Binder design against FabZ from Francisella philomiragia

The target was the 3-hydroxyacyl-[acyl-carrier-protein] dehydratase FabZ of Francisella philomiragia subsp. philomiragia.

Target sequence: MSQFDEKNKHIDVMGIRKILPHRYPFALLDKIVDWSIEDRTIVAHKNVTINEDFFNGHFPEFPVMPGVLIVEAMAQATAILGELMAETLFAHVVAKAGGGRRTFMLAGIDKVRVKRPVVPGDVLVIESRMVKQKNIICTAESVAKVDGQIVCSAELMAAYKDY

Starting minibinder sequence: GDDDDDDEFEKYNKEYAEKFLKFLLKFLGDFSEEMQDKWEAIKNAKDPEEREELFEEFLEELEEVLIELGYDENFIQIFLRIIRFTYVIIFNS

Co-folded model of the target and the binder:
């Protein structure tokens, strides 16, 4: 049963591991709760817990999730969307490259705004959308929210690289 | 906007990004102090062009160190991406 069928909008952590090679301590996403190839959108969750390594020993009086890791989580959600879209958009090109090389590569970030602190107990809800695609070059808009309020926003630039 | 509240949180976020970068450099074991010194040189660059040149050299050396220490390619690529995001947050936001 394919976990990448749009009828199954949820992708658990084991499904994410099949799409992205990311492992501890950089596997930031806990699950995908919605995605659409037609709309070019994805929604991902990260539970922020007190046991995260990035809270260990280096904060003032309050543990606060580093803004750079919020952006990285947004990049990972966007990369998952890019990989899901690539399987549909470029299936014959990927097959020619000799079996399963996946090359959605983040190339940059822009318009980064980290607006609110993120603390243990929060659920980071990440929403990304591919807003421009010209050949292999993509631009995505991504926001992260806690309790419905934007905590971070950014524009992500990426490419599908041919081998 | 660029309100005073945004400026205050932006400064805090930049300081926190740097503290987190220094935490990440601890993954470099015996190379940690040398790489922290190189980061200080990037911070103290005279102009943005010199800073970008120093930063790209820093990334190349960082990759070599991570390879020498035996980290796998996936770890290395994410590590370098987080470092680049840190640079953008500190200097380009």

All structures here were modeled, and every effect on binding is a prediction drawn from them, not a measurement.

The first step made Phe85Asp and Val88Ser in the binder's fourth helix. Phe85 had rested against target Val71, Glu72, Ala75 and Ile109, and Val88 against Ile109. Our calculations indicated that the pair strongly disfavored complex formation, so the starting design remained the reference, the best design so far. The variant could not be placed reliably on the target. Both edits put polar groups on a largely nonpolar patch, and Asp85 would probably also be repelled by target Glu72.

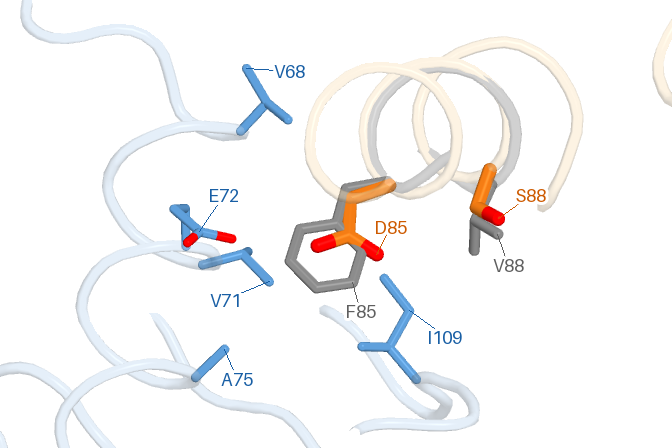
Phe85Asp and Val88Ser laid onto the earlier pose near target Val71, Glu72, Ala75 and Ile109, with old side chains gray, new ones orange and target residues blue. Here and below, any dashes link polar atoms that lie close in one sampled model; a bond that most other predictions lack is treated as absent in the text.

The next step combined Asn13His in the first helix with Ile89Gln in the fourth. Asn13 had touched target Val114, and Ile89 target Val68 and Val112. The variant's predicted affinity was far lower than the reference's, and it was dropped. No dependable pose emerged. A glutamine amide is a poor partner for valines, and histidine may have crowded position 13, but the two effects could not be separated.

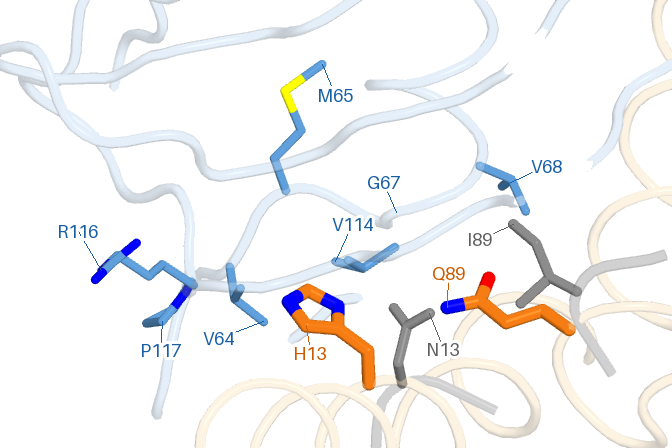
Ile89Gln and Asn13His near target Val64, Val68 and Val114.

Phe27Met and Ile82Leu followed. Binder Phe27 had no consistent target contact, whereas Ile82 sat among target Phe26, Val68, Leu69 and Glu72. Modeled binding held steady, and the reference was kept. Met27 stayed off the target, and Leu82 retained isoleucine's partners, suggesting that either branched shape could fill this site. Elsewhere, binder Tyr16 gained a hydrogen bond to the backbone of target Phe62, while binder Phe75 lost target Pro25.

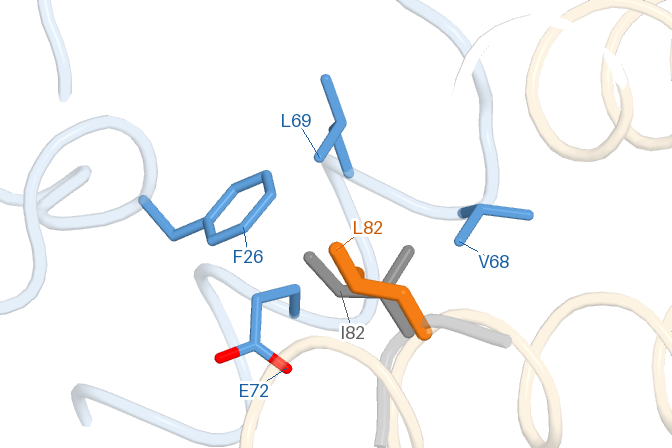
Ile82Leu among target Phe26, Val68, Leu69 and Glu72.

Phe23Ile and Leu24Ile changed neighbors in the first helix. Phe23 had leaned on target His58, and Leu24 had only grazed target Phe26. Following these edits, predicted binding was essentially unaltered, and neither was adopted. Ile23 touched target Gly57 and His58, and Ile24 met Phe26 more fully. The aromatic ring at 23 appeared dispensable.

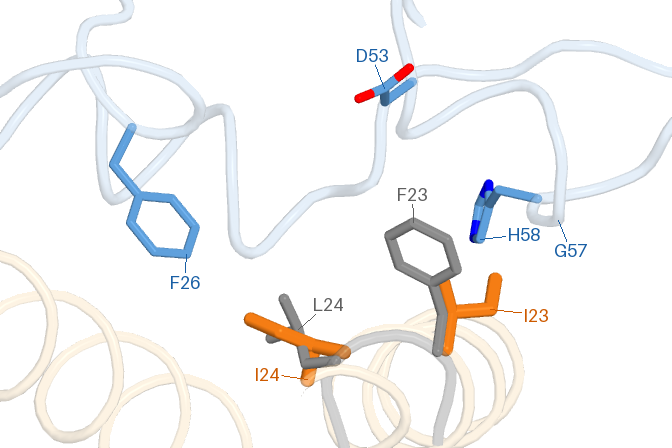
Phe23Ile and Leu24Ile beside target Phe26, Gly57 and His58.

The next step paired Leu24Pro, at that same marginal contact, with Ile78Phe in the fourth helix, where isoleucine had lain against target His22 and Phe26. The calculations indicated that these edits disfavored complex formation, and they were discarded. The model gave no trustworthy placement. Proline lacks the backbone hydrogen that a helix needs and may have distorted the binder, while phenylalanine may have been too bulky at 78.

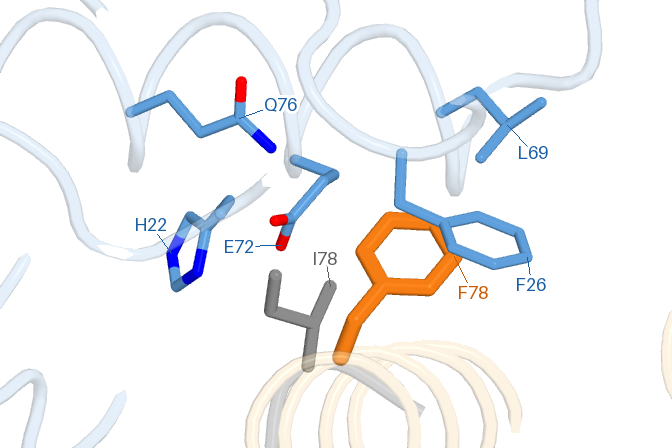
Ile78Phe near target His22, Phe26 and Glu72.

Gln36Val and Asn74Trp came next. Gln36, in the second helix, had no lasting target contact. Asn74, in the fourth, had touched target Pro21 and hydrogen-bonded to its backbone. This variant had higher predicted affinity and became the reference. Trp74 gave up the hydrogen bond but spread across target Pro21, His22, Arg23 and Phe26. Binder Ile78 also reached target Glu72, while binder Phe75 left target Pro25. With Val36 still away from the target, the broad indole ring covering this loop was the likelier source of the gain, though it was not tested alone.

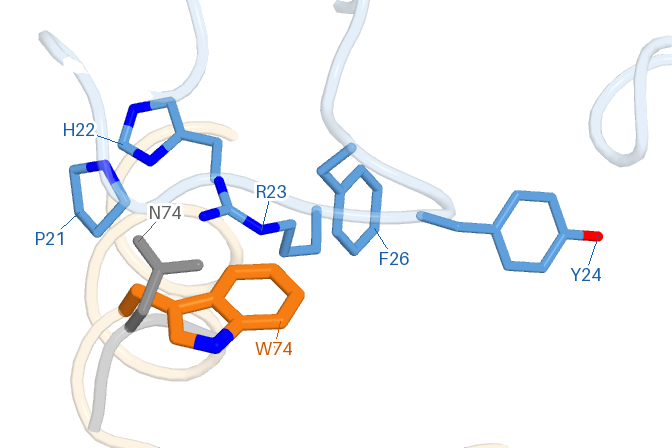
Asn74Trp against the target loop from Pro21 to Phe26.

Asn13Met and Ser93Trp altered the binder residue beside target Val114 and the binder's C-terminal residue, which had brushed target Val112. Modeled binding deteriorated, so the reference stood. Both new side chains touched Val114, and binder Tyr12 picked up target Val64. However, binder Phe85, Val88 and Ile89 lost target Ala75, Ile109 and Val112, respectively. The added bulk may have nudged the end of the fourth helix out of its seat.

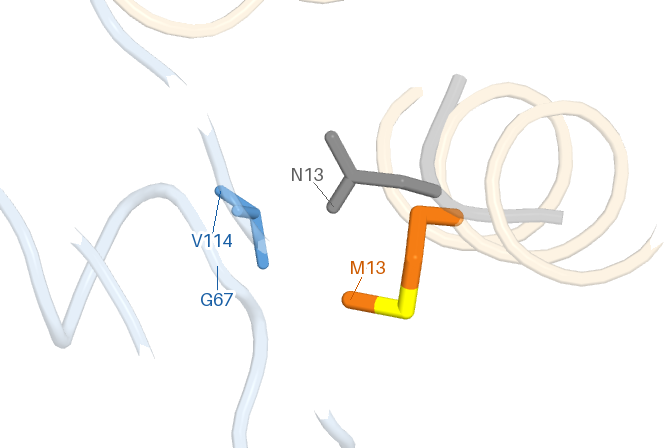
Asn13Met beside target Gly67 and Val114.

Phe9Glu and Phe23Ser replaced aromatic rings in the first helix. Phe9 had covered target Val114, Lys115, Arg116 and Pro117, and Phe23 had touched target His58. After these edits, binding was predicted to be much the same, and the reference was retained. Glu9 scarcely reached Lys115, Ser23 had no stable contact, and binder Phe20 lost target Phe54. Binder Asn13 gained a hydrogen bond to the Val114 backbone. That bond may have compensated, or the rings may have contributed less than their contacts suggested.

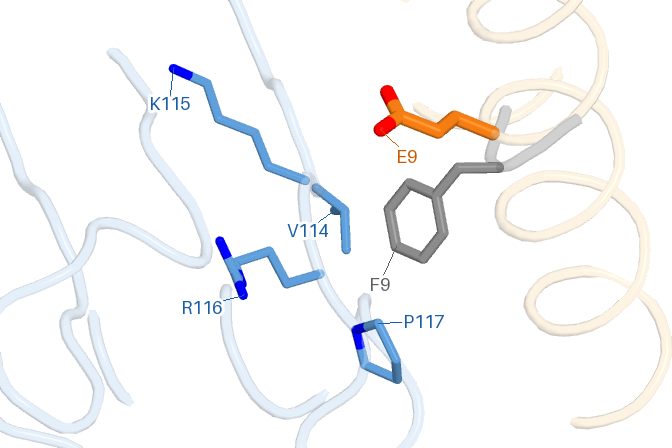
Phe9Glu beside target Val114, Lys115, Arg116 and Pro117.

The next step made Phe23Val, facing target His58, and Ile82Gly, within the cluster of target Phe26, Val68, Leu69 and Glu72. By our calculations, the pair strongly disfavored complex formation and was rejected. No bound arrangement was modeled with confidence. Since position 23 had tolerated both isoleucine and serine, Gly82 was the likelier cause. Glycine would leave a hollow in the interface and tends to destabilize helices.

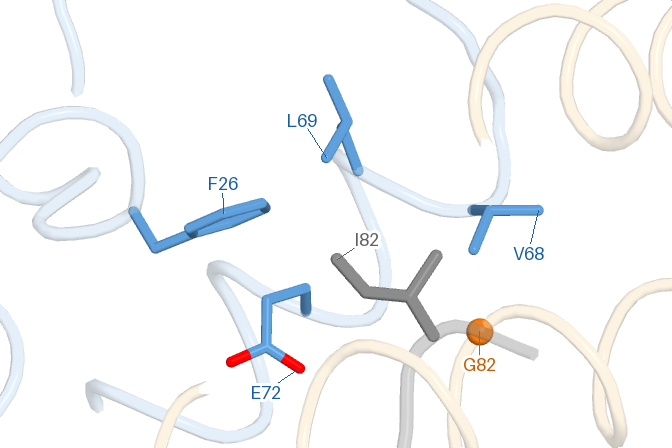
Ile82Gly amid target Phe26, Val68, Leu69 and Glu72.

Glu10Gln and Gln77Glu exchanged acid and amide in the first and fourth helices. Glu10 had made no regular target contact, and Gln77 had just skimmed target Met105. The variant's computed affinity was higher, and it became the new reference. Gln10 hydrogen-bonded to the backbone of target Val114, and Glu77 settled against Met105. An amide can donate a hydrogen bond to a backbone carbonyl, which a charged carboxylate cannot. That offered a plausible explanation, although either edit could have contributed.

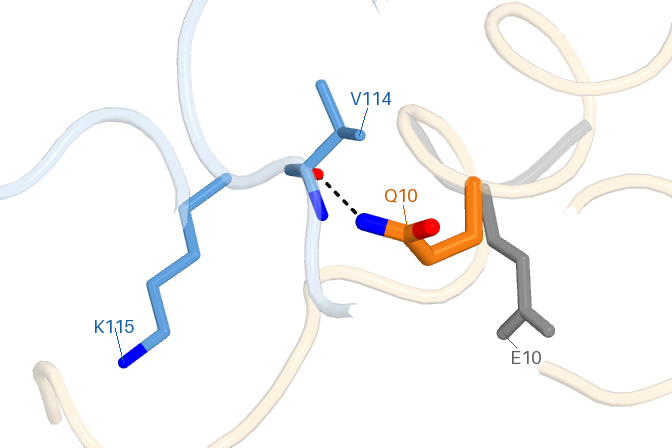
Glu10Gln near target Val114 and Lys115.

Asn13Leu and Trp74Leu then placed leucines in both contacting helices. Asn13 had touched target Val114, and Trp74 had spanned target Pro21, His22, Arg23 and Phe26. Predicted binding deteriorated sharply, and both edits were set aside. The pose was too uncertain to interpret. Leucine probably could not cover the loop as tryptophan had, and at 13 it removed an amide able to bond to the target backbone.

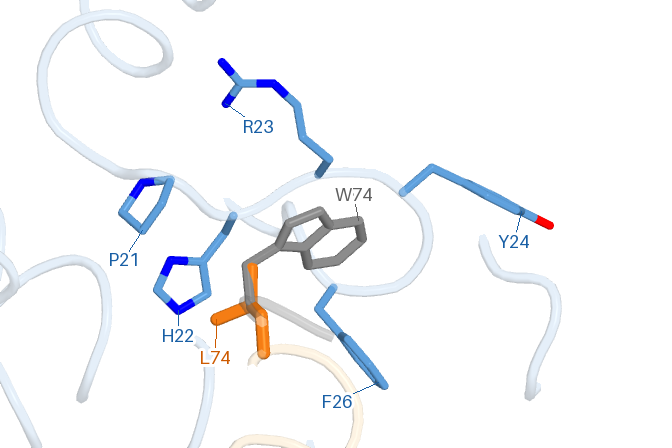
Trp74Leu by target Pro21, His22, Arg23 and Phe26.

Trp74Ile and Ile82Met both lay in the fourth helix. Trp74 had covered the target loop from Pro21 to Phe26, and Ile82 had met target Phe26, Val68, Leu69 and Glu72. Following these edits, modeled binding was greatly reduced, leaving the reference in place. Ile74 kept only Pro21, Met82 kept only Val68, and binder Ile78 lost Glu72. Both positions had been in contact with Phe26, so losing that shared partner may have loosened the helix.

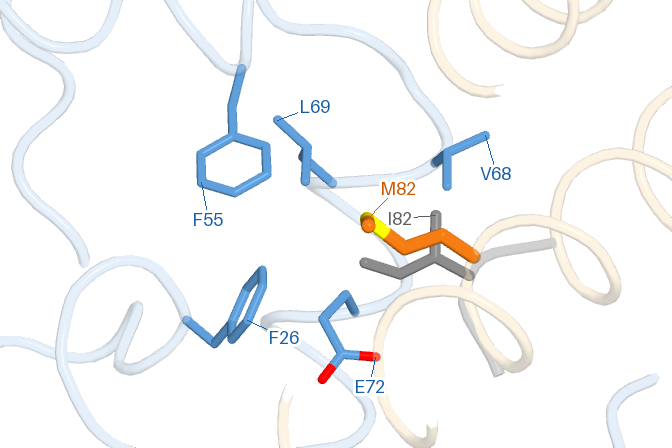
Ile82Met near target Phe26, Val68, Leu69 and Glu72.

The next step combined Leu24Lys with the reversion Glu77Gln. Leu24 had lightly touched target Phe26, and Glu77 had rested on target Met105. Calculations indicated that the pair disfavored complex formation, and it was not kept. Lys24 formed a salt bridge with target Asp53, but Gln77 no longer held Met105. Binder Phe20, Ile78 and Ile82 also lost target Phe54, Glu72 and Val68, respectively. The new ion pair apparently did not repay the lost packing.

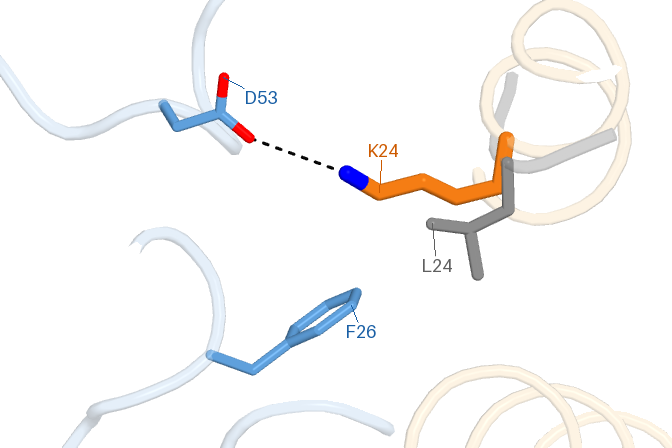
Leu24Lys near target Phe26 and Asp53.

Asn13Arg and Tyr16Asn changed successive turns of the first helix. Asn13 had adjoined target Val114, while Tyr16 now lay against target His58, Phe59 and Val64. The variant had lower predicted affinity than the reference and was dropped. Arg13 still touched Val114, Asn16 retained only Phe59, and binder Phe9 lost Val114. Arginine may have fitted poorly near the target's positively charged Lys115 and Arg116, but the edits were not tested separately.

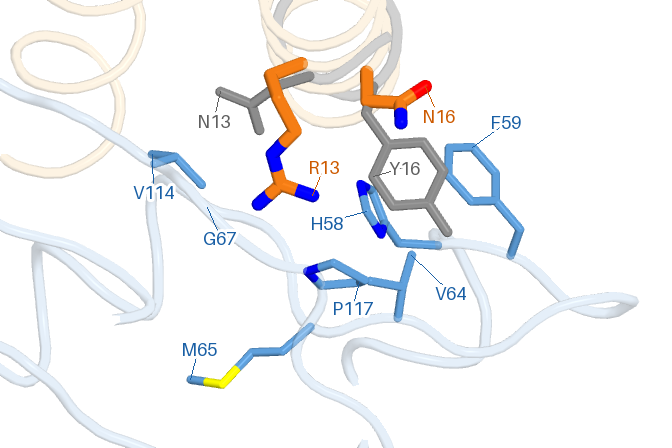
Tyr16Asn and Asn13Arg near target His58, Phe59, Val64 and Val114.

Phe9Leu and Phe23Val followed. Phe9 had lain along target Val114 through Pro117, and Phe23 in this reference touched target Gly57. Binding was predicted to hold steady, so the reference was unchanged. Leu9 kept only Lys115, and Val23 made glancing contact with target His58. Binder Asn13 again bonded to the Val114 backbone, and binder Leu24 moved onto target Phe26. Tolerance of Val23 here strengthened the inference that Gly82 had caused the earlier loss.

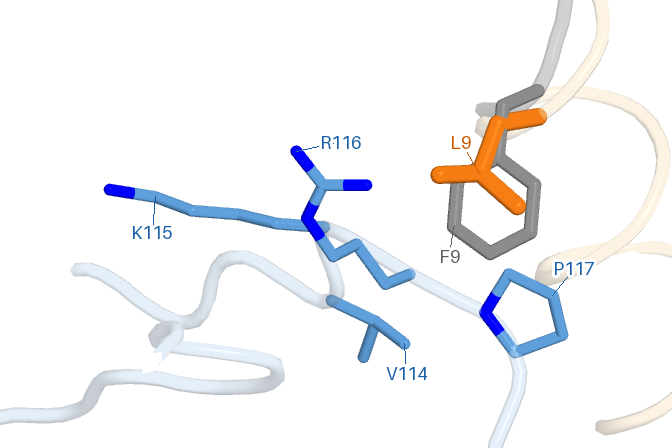
Phe9Leu alongside target Val114, Lys115, Arg116 and Pro117.

The next step made Asp2Trp and Phe20Met. Asp2, near the binder's N-terminus, had not engaged the target, whereas Phe20 had nestled among target Phe54, His58, Pro66, Val68 and Leu69. With these edits, computed binding was about the same, and neither was carried forward. Met20 retained Val68 and Leu69, Trp2 reached target Pro117, and binder Leu24 gained target Phe26. Methionine may have preserved the essential nonpolar contact, or the gains may have masked a loss.

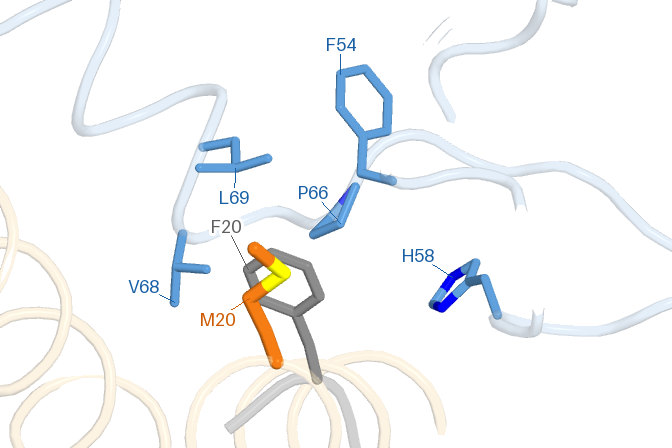
Phe20Met among target Phe54, His58, Pro66, Val68 and Leu69.

Asp3Glu and Phe75His came next. Binder Asp3 had no persistent target contact, and Phe75, in the fourth helix, had lain against target Phe26. Our calculations indicated that the pair strongly disfavored complex formation, so the reference stayed. Glu3 remained off the target and His75 still touched Phe26, so the contacts did not explain the drop. One possibility was that the more polar imidazole was costly to bury there.

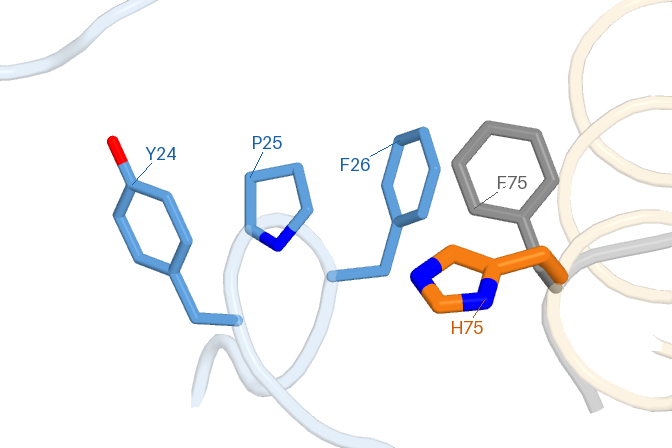
Phe75His near target Tyr24, Pro25 and Phe26.

Tyr16Ser and Ile78Thr introduced small hydroxyl-bearing side chains. Tyr16 had touched target His58, Phe59 and Val64, and Ile78 target His22, Phe26 and Glu72. The variant's predicted affinity was far higher, and it became the reference. Ser16 kept His58 and Phe59. Thr78 kept isoleucine's partners and added a hydrogen bond to His22. Binder Arg81 also gained a hydrogen bond to His22, and binder Asn13 one to the target's Val114 backbone. Threonine probably suited this partly polar site by offering both a methyl and a hydroxyl, while serine may have let the first helix settle. Neither edit was isolated.

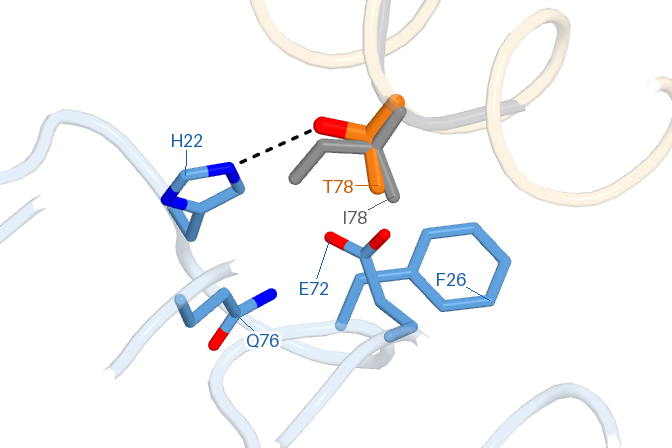
Ile78Thr among target His22, Phe26, Glu72 and Gln76.

That variant was the best design overall, carrying Glu10Gln, Tyr16Ser, Gln36Val, Asn74Trp, Gln77Glu and Ile78Thr. It had a confidently modeled interface and was predicted to bind far better than the starting design.

Final sequence: GDDDDDDEFQKYNKESAEKFLKFLLKFLGDFSEEMVDKWEAIKNAKDPEEREELFEEFLEELEEVLIELGYDEWFIETFLRIIRFTYVIIFNS

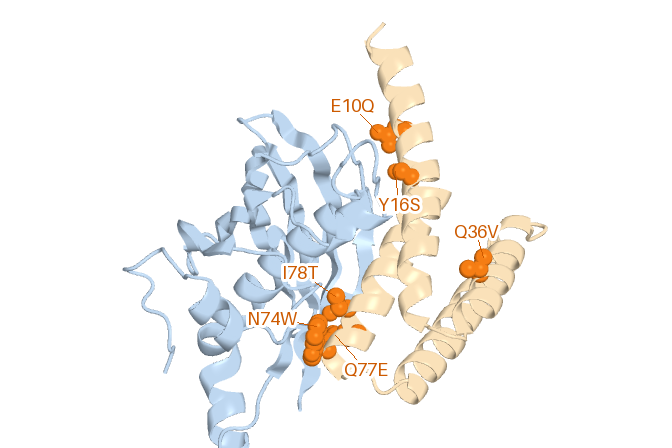
The final complex, with the target pale blue, the binder pale orange and side chains that differ from the start as orange spheres.

Taken together, the predictions favored a largely nonpolar face on the binder's fourth helix, although paired edits left each individual preference an inference. They favored tryptophan at 74 across the target's Pro21 to Phe26 loop, phenylalanine at 75 and isoleucine or leucine at 82. Phe85, Val88 and Ile89 covered the patch around target Val68, Val71, Ile109 and Val112. Polar groups were favored where they had partners: Thr78 and Arg81 at target His22, with Arg81 also forming a salt bridge to target Glu72. Glu77 accompanied a gain, but its contact with target Met105 was not evident in the final model.

On the first helix, the predictions favored Gln10 and Asn13 bonding to the target's Val114 backbone, and a nonpolar residue at 20 against target Val68 and Leu69. Positions 9 and 23 were permissive. Serine at 16 appeared in the best design, but asparagine there accompanied a loss, so small size alone was no guarantee. The predictions argued against replacing Asn13, placing proline or lysine at 24, using leucine or isoleucine at 74, adding bulk at 78 or 93, putting glycine or methionine at 82, and making 75, 85, 88 or 89 polar.